# Shaping a minibinder for phosphopantetheine adenylyltransferase

The target is bacterial phosphopantetheine adenylyltransferase.

Target sequence: MHDIPDTSIIERQPPQPRVALYPGTFDPITNGHLDIIERGLQLFDRIIVTIAINIQKTPLFSLEERCAMIQECFKHSDRITVGYTEGLIVDYARQQNAEVIIRGLRAVSDFDYEFQLALMNRRLERSVETVFFMTGFRWIYISSSGIKNAARCQGKITGLVPKHVEQALQNKFI

Starting binder: DVKEEIRRRMLAYQRAAQNFAGEINEENKEKYERAAERLYQILKDNPDDERDLKAGERFYEIVLEQADEALQ

A model of the two together, with the target as the first chain:
């Protein structure tokens, strides 16, 4: 049997936009975040990169700076938008008509925790699902806080963040 | 109401978790654990079904384990 059913979505009905929300502090955005966003665009038509604001904390970069850094990464794409919220991520996802929250997992040990949080989010908003992406091996040890610490100590950060983010970090620690 | 209080405690937990992750110390650990405890308690007291009880208990256990490991 060599026949495989033709399942072209375009030929059967117009696709509905699939919108996902990718939350984080993005202080700053890293190449690990970019990897997840680019892989997310394989599954979703649009991704809302969402800055989670914690008013109890002073970030290294202002909200405006973080928005600008993310927008620069995707300036040639109309599939990425930047949002922010001070509230619950799941509530923002509903407000934005995002069907899915994307989370990155750096290690298997994080899964049990993230699974419990996803269950709690579904309890609050059953229309919002959580999808997990395993962080690629190149990026598993990269975090915004680790990169900020390396930059503060004049450590090498080239290749861990986009070039404009590297420059912004250098400018913060002159 | 109960659903609104769950939302408030979820937000408090979200913020405490972010603060502890950003600055690992005993003060932030205690705030993180307290926020998780408050969230666990309202979920325990108001389950949708018996699986919610087990999920809430497991959540709190993980928080305590991760908090201790982070300070070691």
């Amino acid at each position: 049997m060599h026949d495989i059913p033709d399942t072209s979505i375009i030929e059967r009905q117009p696709p509905q936009p699939r919108v996902a929300l990718y939350p984080g502090t993005f202080d700053p955005i890293t190449n690990g975040h970019l990897d997840i966003i680019e892989r997310g665009l394989q599954l979703f038509d649009r991704i809302i990169v969402t800055i989670a604001i914690n008013i109890q904390k002073t970030p290294l970069f202002s909200l405006e700076e973080r928005c600008a850094m993310i927008q620069e990464c995707f300036k040639h794409s109309d599939r990425i938008t930047v949002g922010y919220t001070e509230g619950l991520i799941v509530d923002y996802a509903r407000q934005q008509n995002a069907e899915v929250i994307i989370r990155g997992l750096r290690a298997v040990s994080d899964f049990d925790y993230e699974f419990q949080l996803a269950l709690m989010n579904r309890r609050l908003e059953r229309s919002v699902e959580t999808v997990f992406f395993m962080t690629g091996f190149r990026w598993i040890y990269i975090s915004s806080s680790g990169i900020k610490n390396a930059a503060r100590c004049q450590g090498k950060i080239t290749g861990l963040v986009p070039k404009h983010v590297e420059q912004a970090l250098q400018n913060k620690f002159i | 109401d109960v659903k609104e209080e769950i939302r408030r405690r979820m937000l408090a937990y979200q913020r405490a978790a972010q603060n502890f992750a950003g600055e690992i110390n005993e003060e932030n650990k205690e705030k993180y654990e307290r926020a998780a405890e408050r969230l666990y308690q309202i979920l325990k007291d108001n389950p949708d079904d018996e699986r919610d009880l087990k999920a809430g208990e497991r959540f709190y256990e993980i928080v305590l384990e991760q908090a201790d490991e982070a300070l070691q």

Every structure and outcome here is a computer prediction, and nothing has been measured in a laboratory.

## The first helix and the loop beside the target's Arg123

Round 1 changes the binder's arginine 7 to valine, tyrosine 13 to methionine and glycine 22 to glutamine, and is predicted to be harmful. Originally, Arg7 forms salt bridges with the target's Asp91 and Glu125, lies against Leu88 and Leu124, and hydrogen-bonds to the Leu124 backbone. The binder's Tyr13 bonds to the target's Tyr113, while position 22 makes little contact. The variant cannot be placed reliably, plausibly because these polar links are gone.

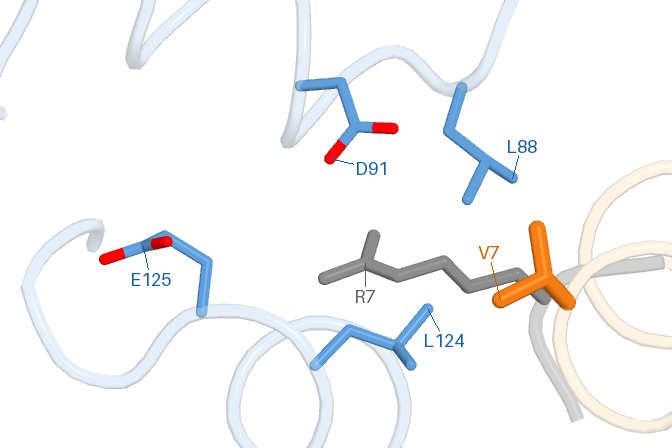
Arginine 7 to valine, with the old side chain gray, the new one orange, and the target's Leu88, Asp91, Leu124 and Glu125 blue. Here and below, any dashes link polar atoms that lie close in one sampled model; a bond that most other predictions lack is treated as absent in the text.

In round 2, arginine 7 to methionine with alanine 17 to tryptophan is also predicted to be harmful. No dependable binding position emerges. Methionine is long but cannot form salt bridges, and tryptophan may crowd the target's Tyr113, which alanine only grazes. The starting sequence remains the working design.

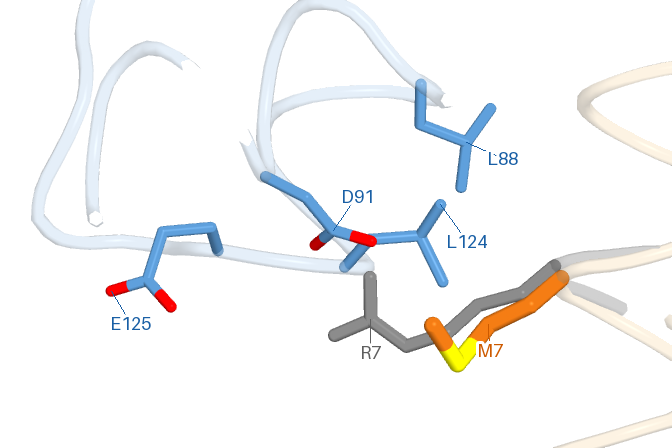
Arginine 7 to methionine, beside the target's Leu88, Asp91, Leu124 and Glu125.

Round 3 pairs aspartate 48 to glutamate with aspartate 52 to alanine, and is predicted to be helpful. Both aspartates form salt bridges with the target's Arg123. The longer Glu48 keeps its bridge and also rests against that arginine, while Ala52 makes no lasting contact. One well-placed acid may be enough here. Both replacements enter the working design.

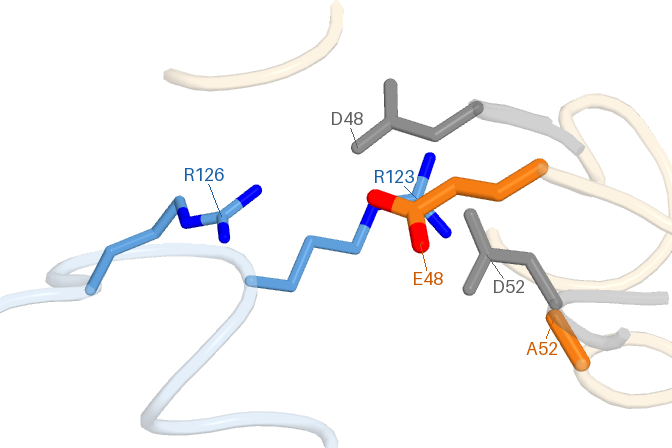
Aspartate 48 to glutamate and aspartate 52 to alanine, near the target's Arg123 and Arg126.

Arginine 7 to tyrosine and glutamine 14 to methionine, in round 4, are predicted to be very harmful. The binder's placement becomes uncertain. Tyrosine lacks the charge for Arg7's salt bridges, and methionine cannot reproduce Gln14's hydrogen bond to the backbone of the target's Gly87, so two anchors probably disappear together.

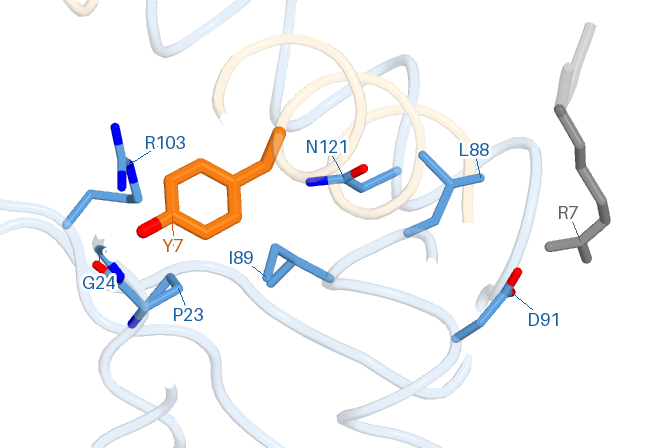
Arginine 7 to tyrosine, overlaid on the earlier pose near the target's Leu88, Ile89, Asp91 and Asn121.

Round 5 combines glycine 22 to leucine, glutamate 23 to arginine and glutamate 48 to phenylalanine, a set predicted to be harmful. Beforehand, the first two positions only brush the target's Lys57. An arginine there might repel that lysine, and Phe48 cannot form a salt bridge with the target's Arg123, but there is no trustworthy complex to check.

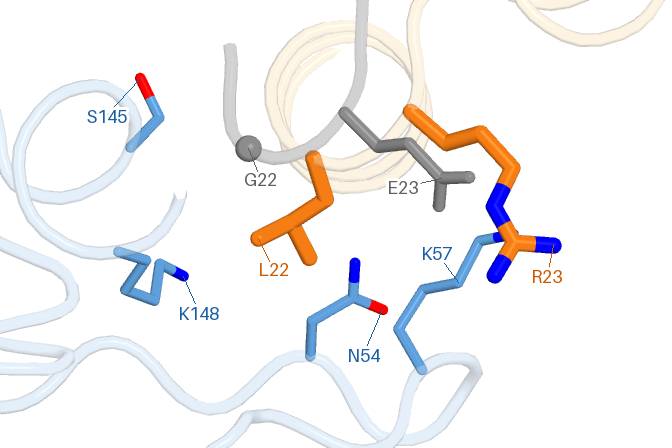
Glycine 22 to leucine and glutamate 23 to arginine, near the target's Asn54, Lys57, Ser145 and Lys148.

For round 6, arginine 7 to valine, glutamine 14 to valine and tyrosine 32 to leucine are predicted to be severely harmful. The variant finds no clear position. Tyr32 scarcely reaches the target's Tyr113, so the likelier cause is the one shared with round 4: losing the polar side chains of the binder's Arg7 and Gln14.

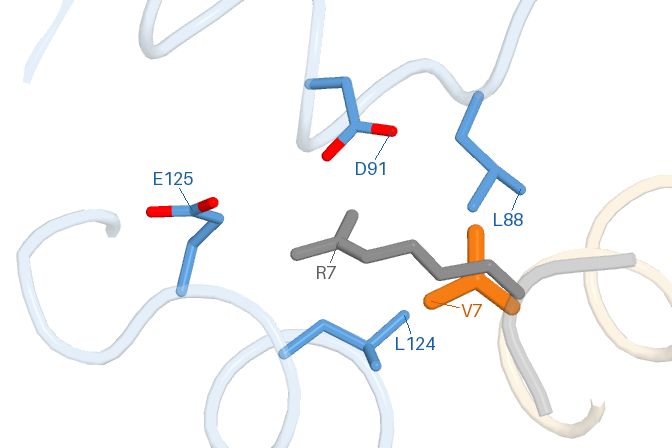
Arginine 7 to valine, superimposed on the earlier pose with the target's Leu88, Asp91, Leu124 and Glu125.

## Around the target's Met120 and Tyr113

Round 7, leucine 43 to phenylalanine with glutamate 48 to aspartate, is predicted to be harmless, leaving things about level. Leu43 touches the target's Met120, and the larger ring reaches Arg123 too. Asp48 keeps the salt bridge to that arginine but loses the packing, so gain and loss may cancel. Despite new contacts with the target's Leu119 and Leu124, the working design stays unchanged.

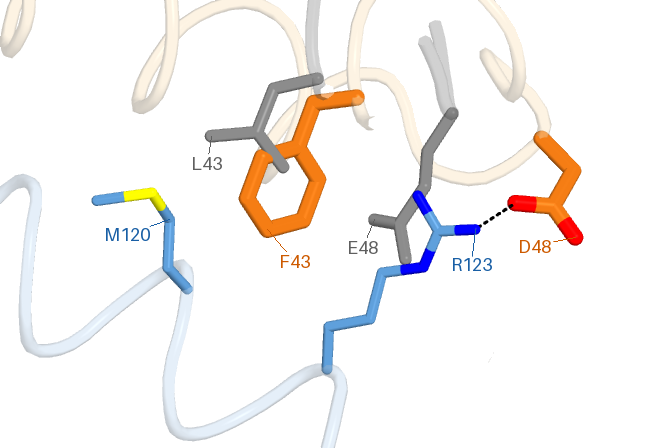
Leucine 43 to phenylalanine and glutamate 48 to aspartate, beside the target's Met120 and Arg123.

In round 8, tyrosine 13 to isoleucine plus asparagine 19 to isoleucine is predicted to be harmful. The old side chains hydrogen-bond to the target's Tyr113 and Asn54, respectively. Isoleucine offers neither an aromatic ring nor a polar group, which may explain why the binding arrangement becomes doubtful.

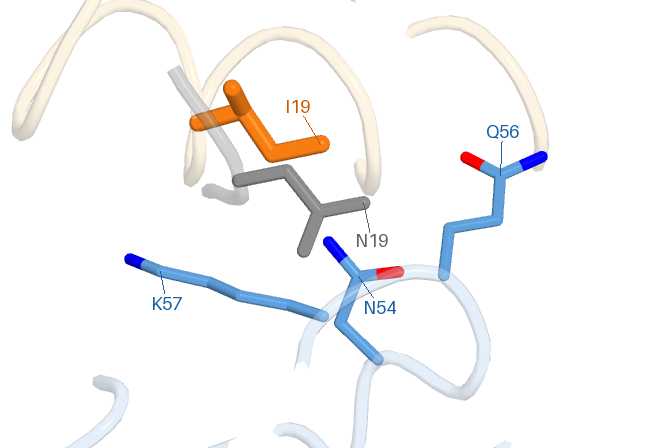
Asparagine 19 to isoleucine, near the target's Asn54, Gln56 and Lys57.

Glutamate 48 to lysine and glutamine 66 to glycine make up round 9, which is predicted to be harmful. Lysine puts a positive charge where an acid pairs with the target's Arg123. Gln66 only skims the target, but glycine could loosen the binder's third helix. With no reliable placement, both explanations remain inferences.

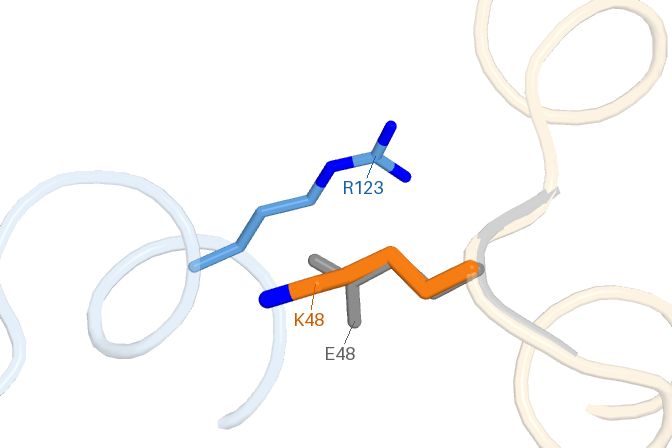
Glutamate 48 to lysine, overlaid on the earlier pose beside the target's Arg123.

Round 10 tries leucine 43 to glutamate and valine 63 to asparagine, and is predicted to be harmful. The complex is poorly defined. Val63 hardly meets the target's Tyr113, so suspicion falls mainly on putting a charge where leucine covers the target's hydrophobic Met120.

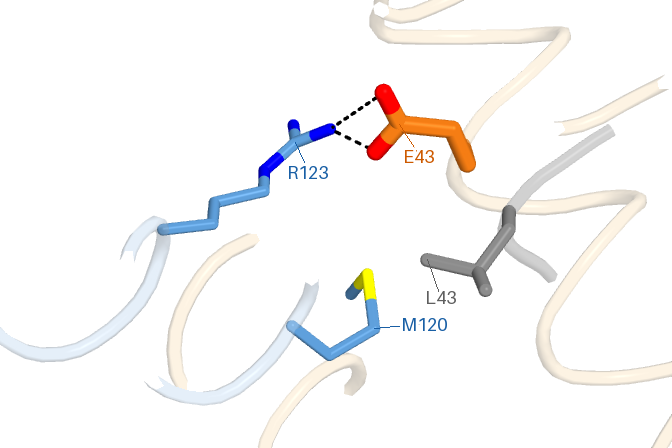
Leucine 43 to glutamate, beside the target's Met120 and Arg123.

## The target's Asn54 and Gly87 loops

In round 11, glutamine 18 to methionine with glycine 56 to alanine is predicted to be helpful. Gln18 touches the target's Thr25, whereas Met18 lies along the target's Ala52, Ile53 and Asn54, with a backbone hydrogen bond to the last. Meanwhile, the binder's Arg15 lets go of the target's Asn54 and Glu86. Ala56 has no persistent contact but may steady its helix, so either replacement could contribute. Both are kept.

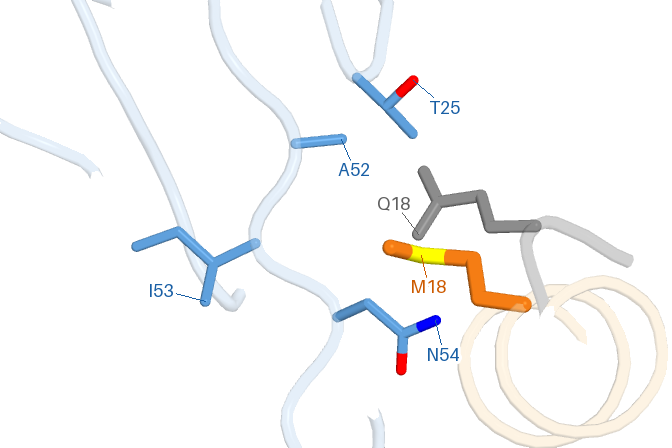
Glutamine 18 to methionine, among the target's Thr25, Ala52, Ile53 and Asn54.

Round 12 changes glutamine 14 to leucine and arginine 15 to asparagine, and is predicted to be strongly harmful. In the working design, Gln14 bonds to the backbone of the target's Gly87 and Ile89, and position 15 leans on the target's Ile55. Leucine cannot supply those bonds, a likely reason the variant has no convincing placement.

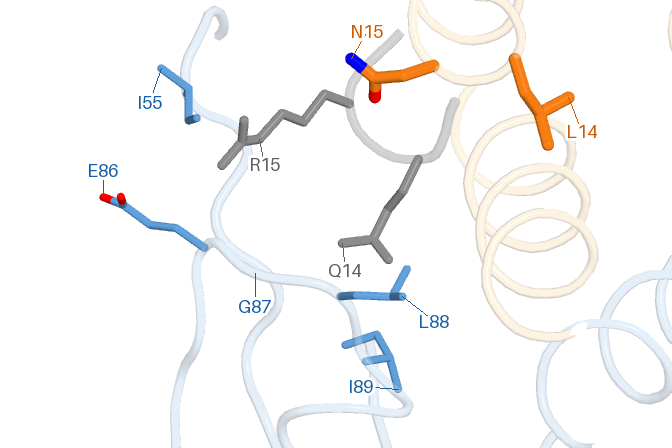
Glutamine 14 to leucine and arginine 15 to asparagine, set on the earlier pose near the target's Ile55, Gly87 and Ile89.

## The target's helix from Tyr113 to Leu124

Isoleucine 6 to methionine, leucine 43 to phenylalanine and glutamate 48 to asparagine, together in round 13, are predicted to be helpful. Met6 retains isoleucine's contacts with the target's Arg123 and Leu124, and Phe43 again spans the target's Met120 and Arg123. Asn48 touches that arginine more lightly than glutamate does. Fuller packing may be responsible, though round 7 shows that Phe43 does not guarantee a gain. All three carry forward.

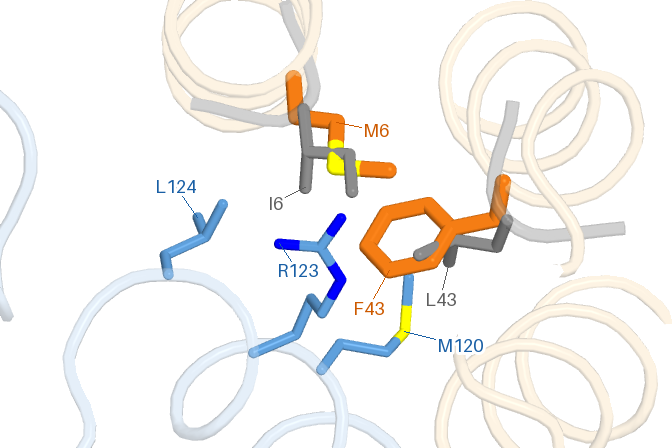
Isoleucine 6 to methionine and leucine 43 to phenylalanine, with the target's Met120, Arg123 and Leu124.

Round 14 brings tyrosine 13 to phenylalanine, arginine 15 to asparagine and alanine 21 to lysine, and is predicted to be helpful. Position 13 trades its hydrogen bond to the target's Tyr113 for packing, while position 21, previously without a stable contact, now bonds to that tyrosine. Asn15 keeps a backbone bond to the target's Asn54 and adds packing there, but loses the bond to the target's Glu86. All three join the working design. Since Asn15 is tolerated here, losing Gln14 probably explains round 12.

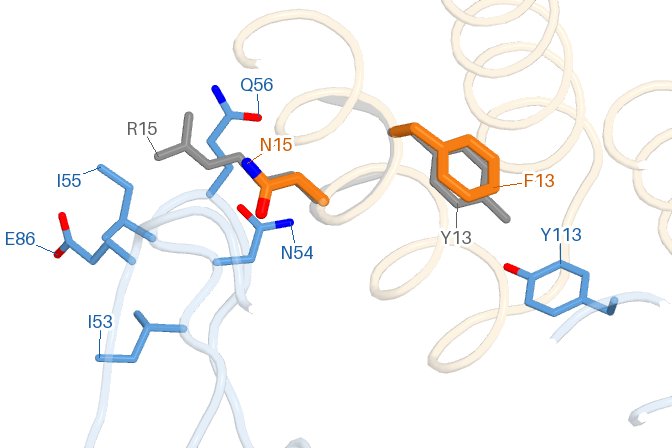
Arginine 15 to asparagine and tyrosine 13 to phenylalanine, with the target's Asn54, Glu86 and Tyr113.

In round 15, glutamate 23 to leucine with phenylalanine 43 to arginine is predicted to be very harmful. Glu23 has no regular partner on the target, whereas Phe43 covers the target's Met120 and Arg123. Arginine would put a positive charge beside both a nonpolar side chain and a like charge, which could explain why no credible complex results.

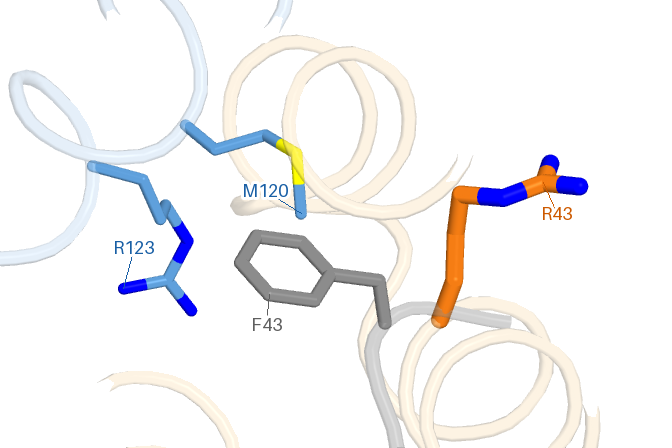
Phenylalanine 43 to arginine, overlaid on the earlier pose with the target's Met120 and Arg123.

Round 16, phenylalanine 43 to methionine with phenylalanine 59 to tyrosine, is predicted to be highly harmful. Met43 holds the target's Met120 but loses Arg123. Tyr59 touches the same target residues as phenylalanine: Tyr113, Gln116, Leu117 and Met120. However, the binder's Phe13 and Lys21 both release the target's Tyr113. The added hydroxyl may disturb this patch, though the contacts do not settle which replacement is responsible.

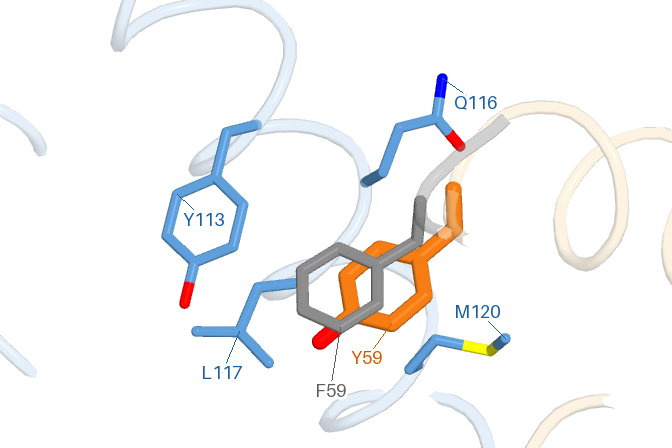
Phenylalanine 59 to tyrosine, among the target's Tyr113, Gln116, Leu117 and Met120.

## The whole interface

The best design comes from round 14 and includes the replacements of rounds 3, 11 and 13. It is predicted to be far better than the start, with a confidently modelled interface.

Final binder: DVKEEMRRRMLAFQNAAMNFKGEINEENKEKYERAAERLYQIFKDNPNDERALKAAERFYEIVLEQADEALQ

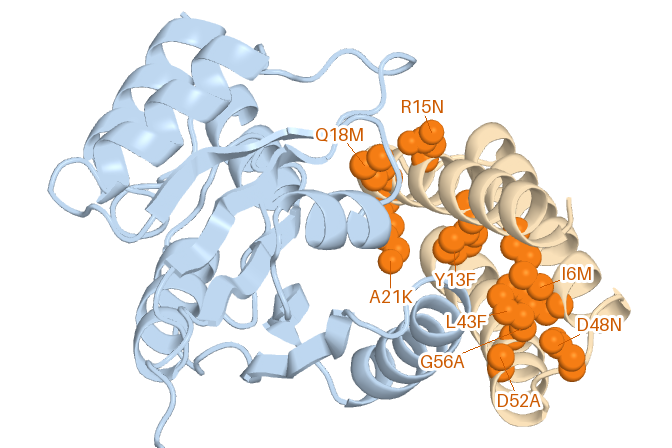
The final complex, with the target pale blue, the binder pale orange and side chains that differ from the start as orange spheres.

The predictions favor two polar anchors on the binder's first helix: arginine at 7 for the target's Asp91 and Leu124 backbone, and glutamine at 14 for its Gly87 and Ile89 backbone. Around the target's Asn54, they favor methionine at 18 flanked by asparagines at 15 and 19.

Along the target's helix, the favored binder surface is largely hydrophobic: Met6, Met10, Phe13, Phe43, Phe59 and Ile62. The binder's Lys21 and Arg58 add polar links to the target's Tyr113 and Asp112, respectively. Positions 10, 58 and 62 are never varied, so their support comes from contacts alone.

Binder position 48 accepts an acid or asparagine. The predictions argue against lysine or phenylalanine there, either charge at 43, tyrosine at 59, and hydrophobic substitutes for the two anchors. Because every round combines replacements, each single-position preference remains an inference.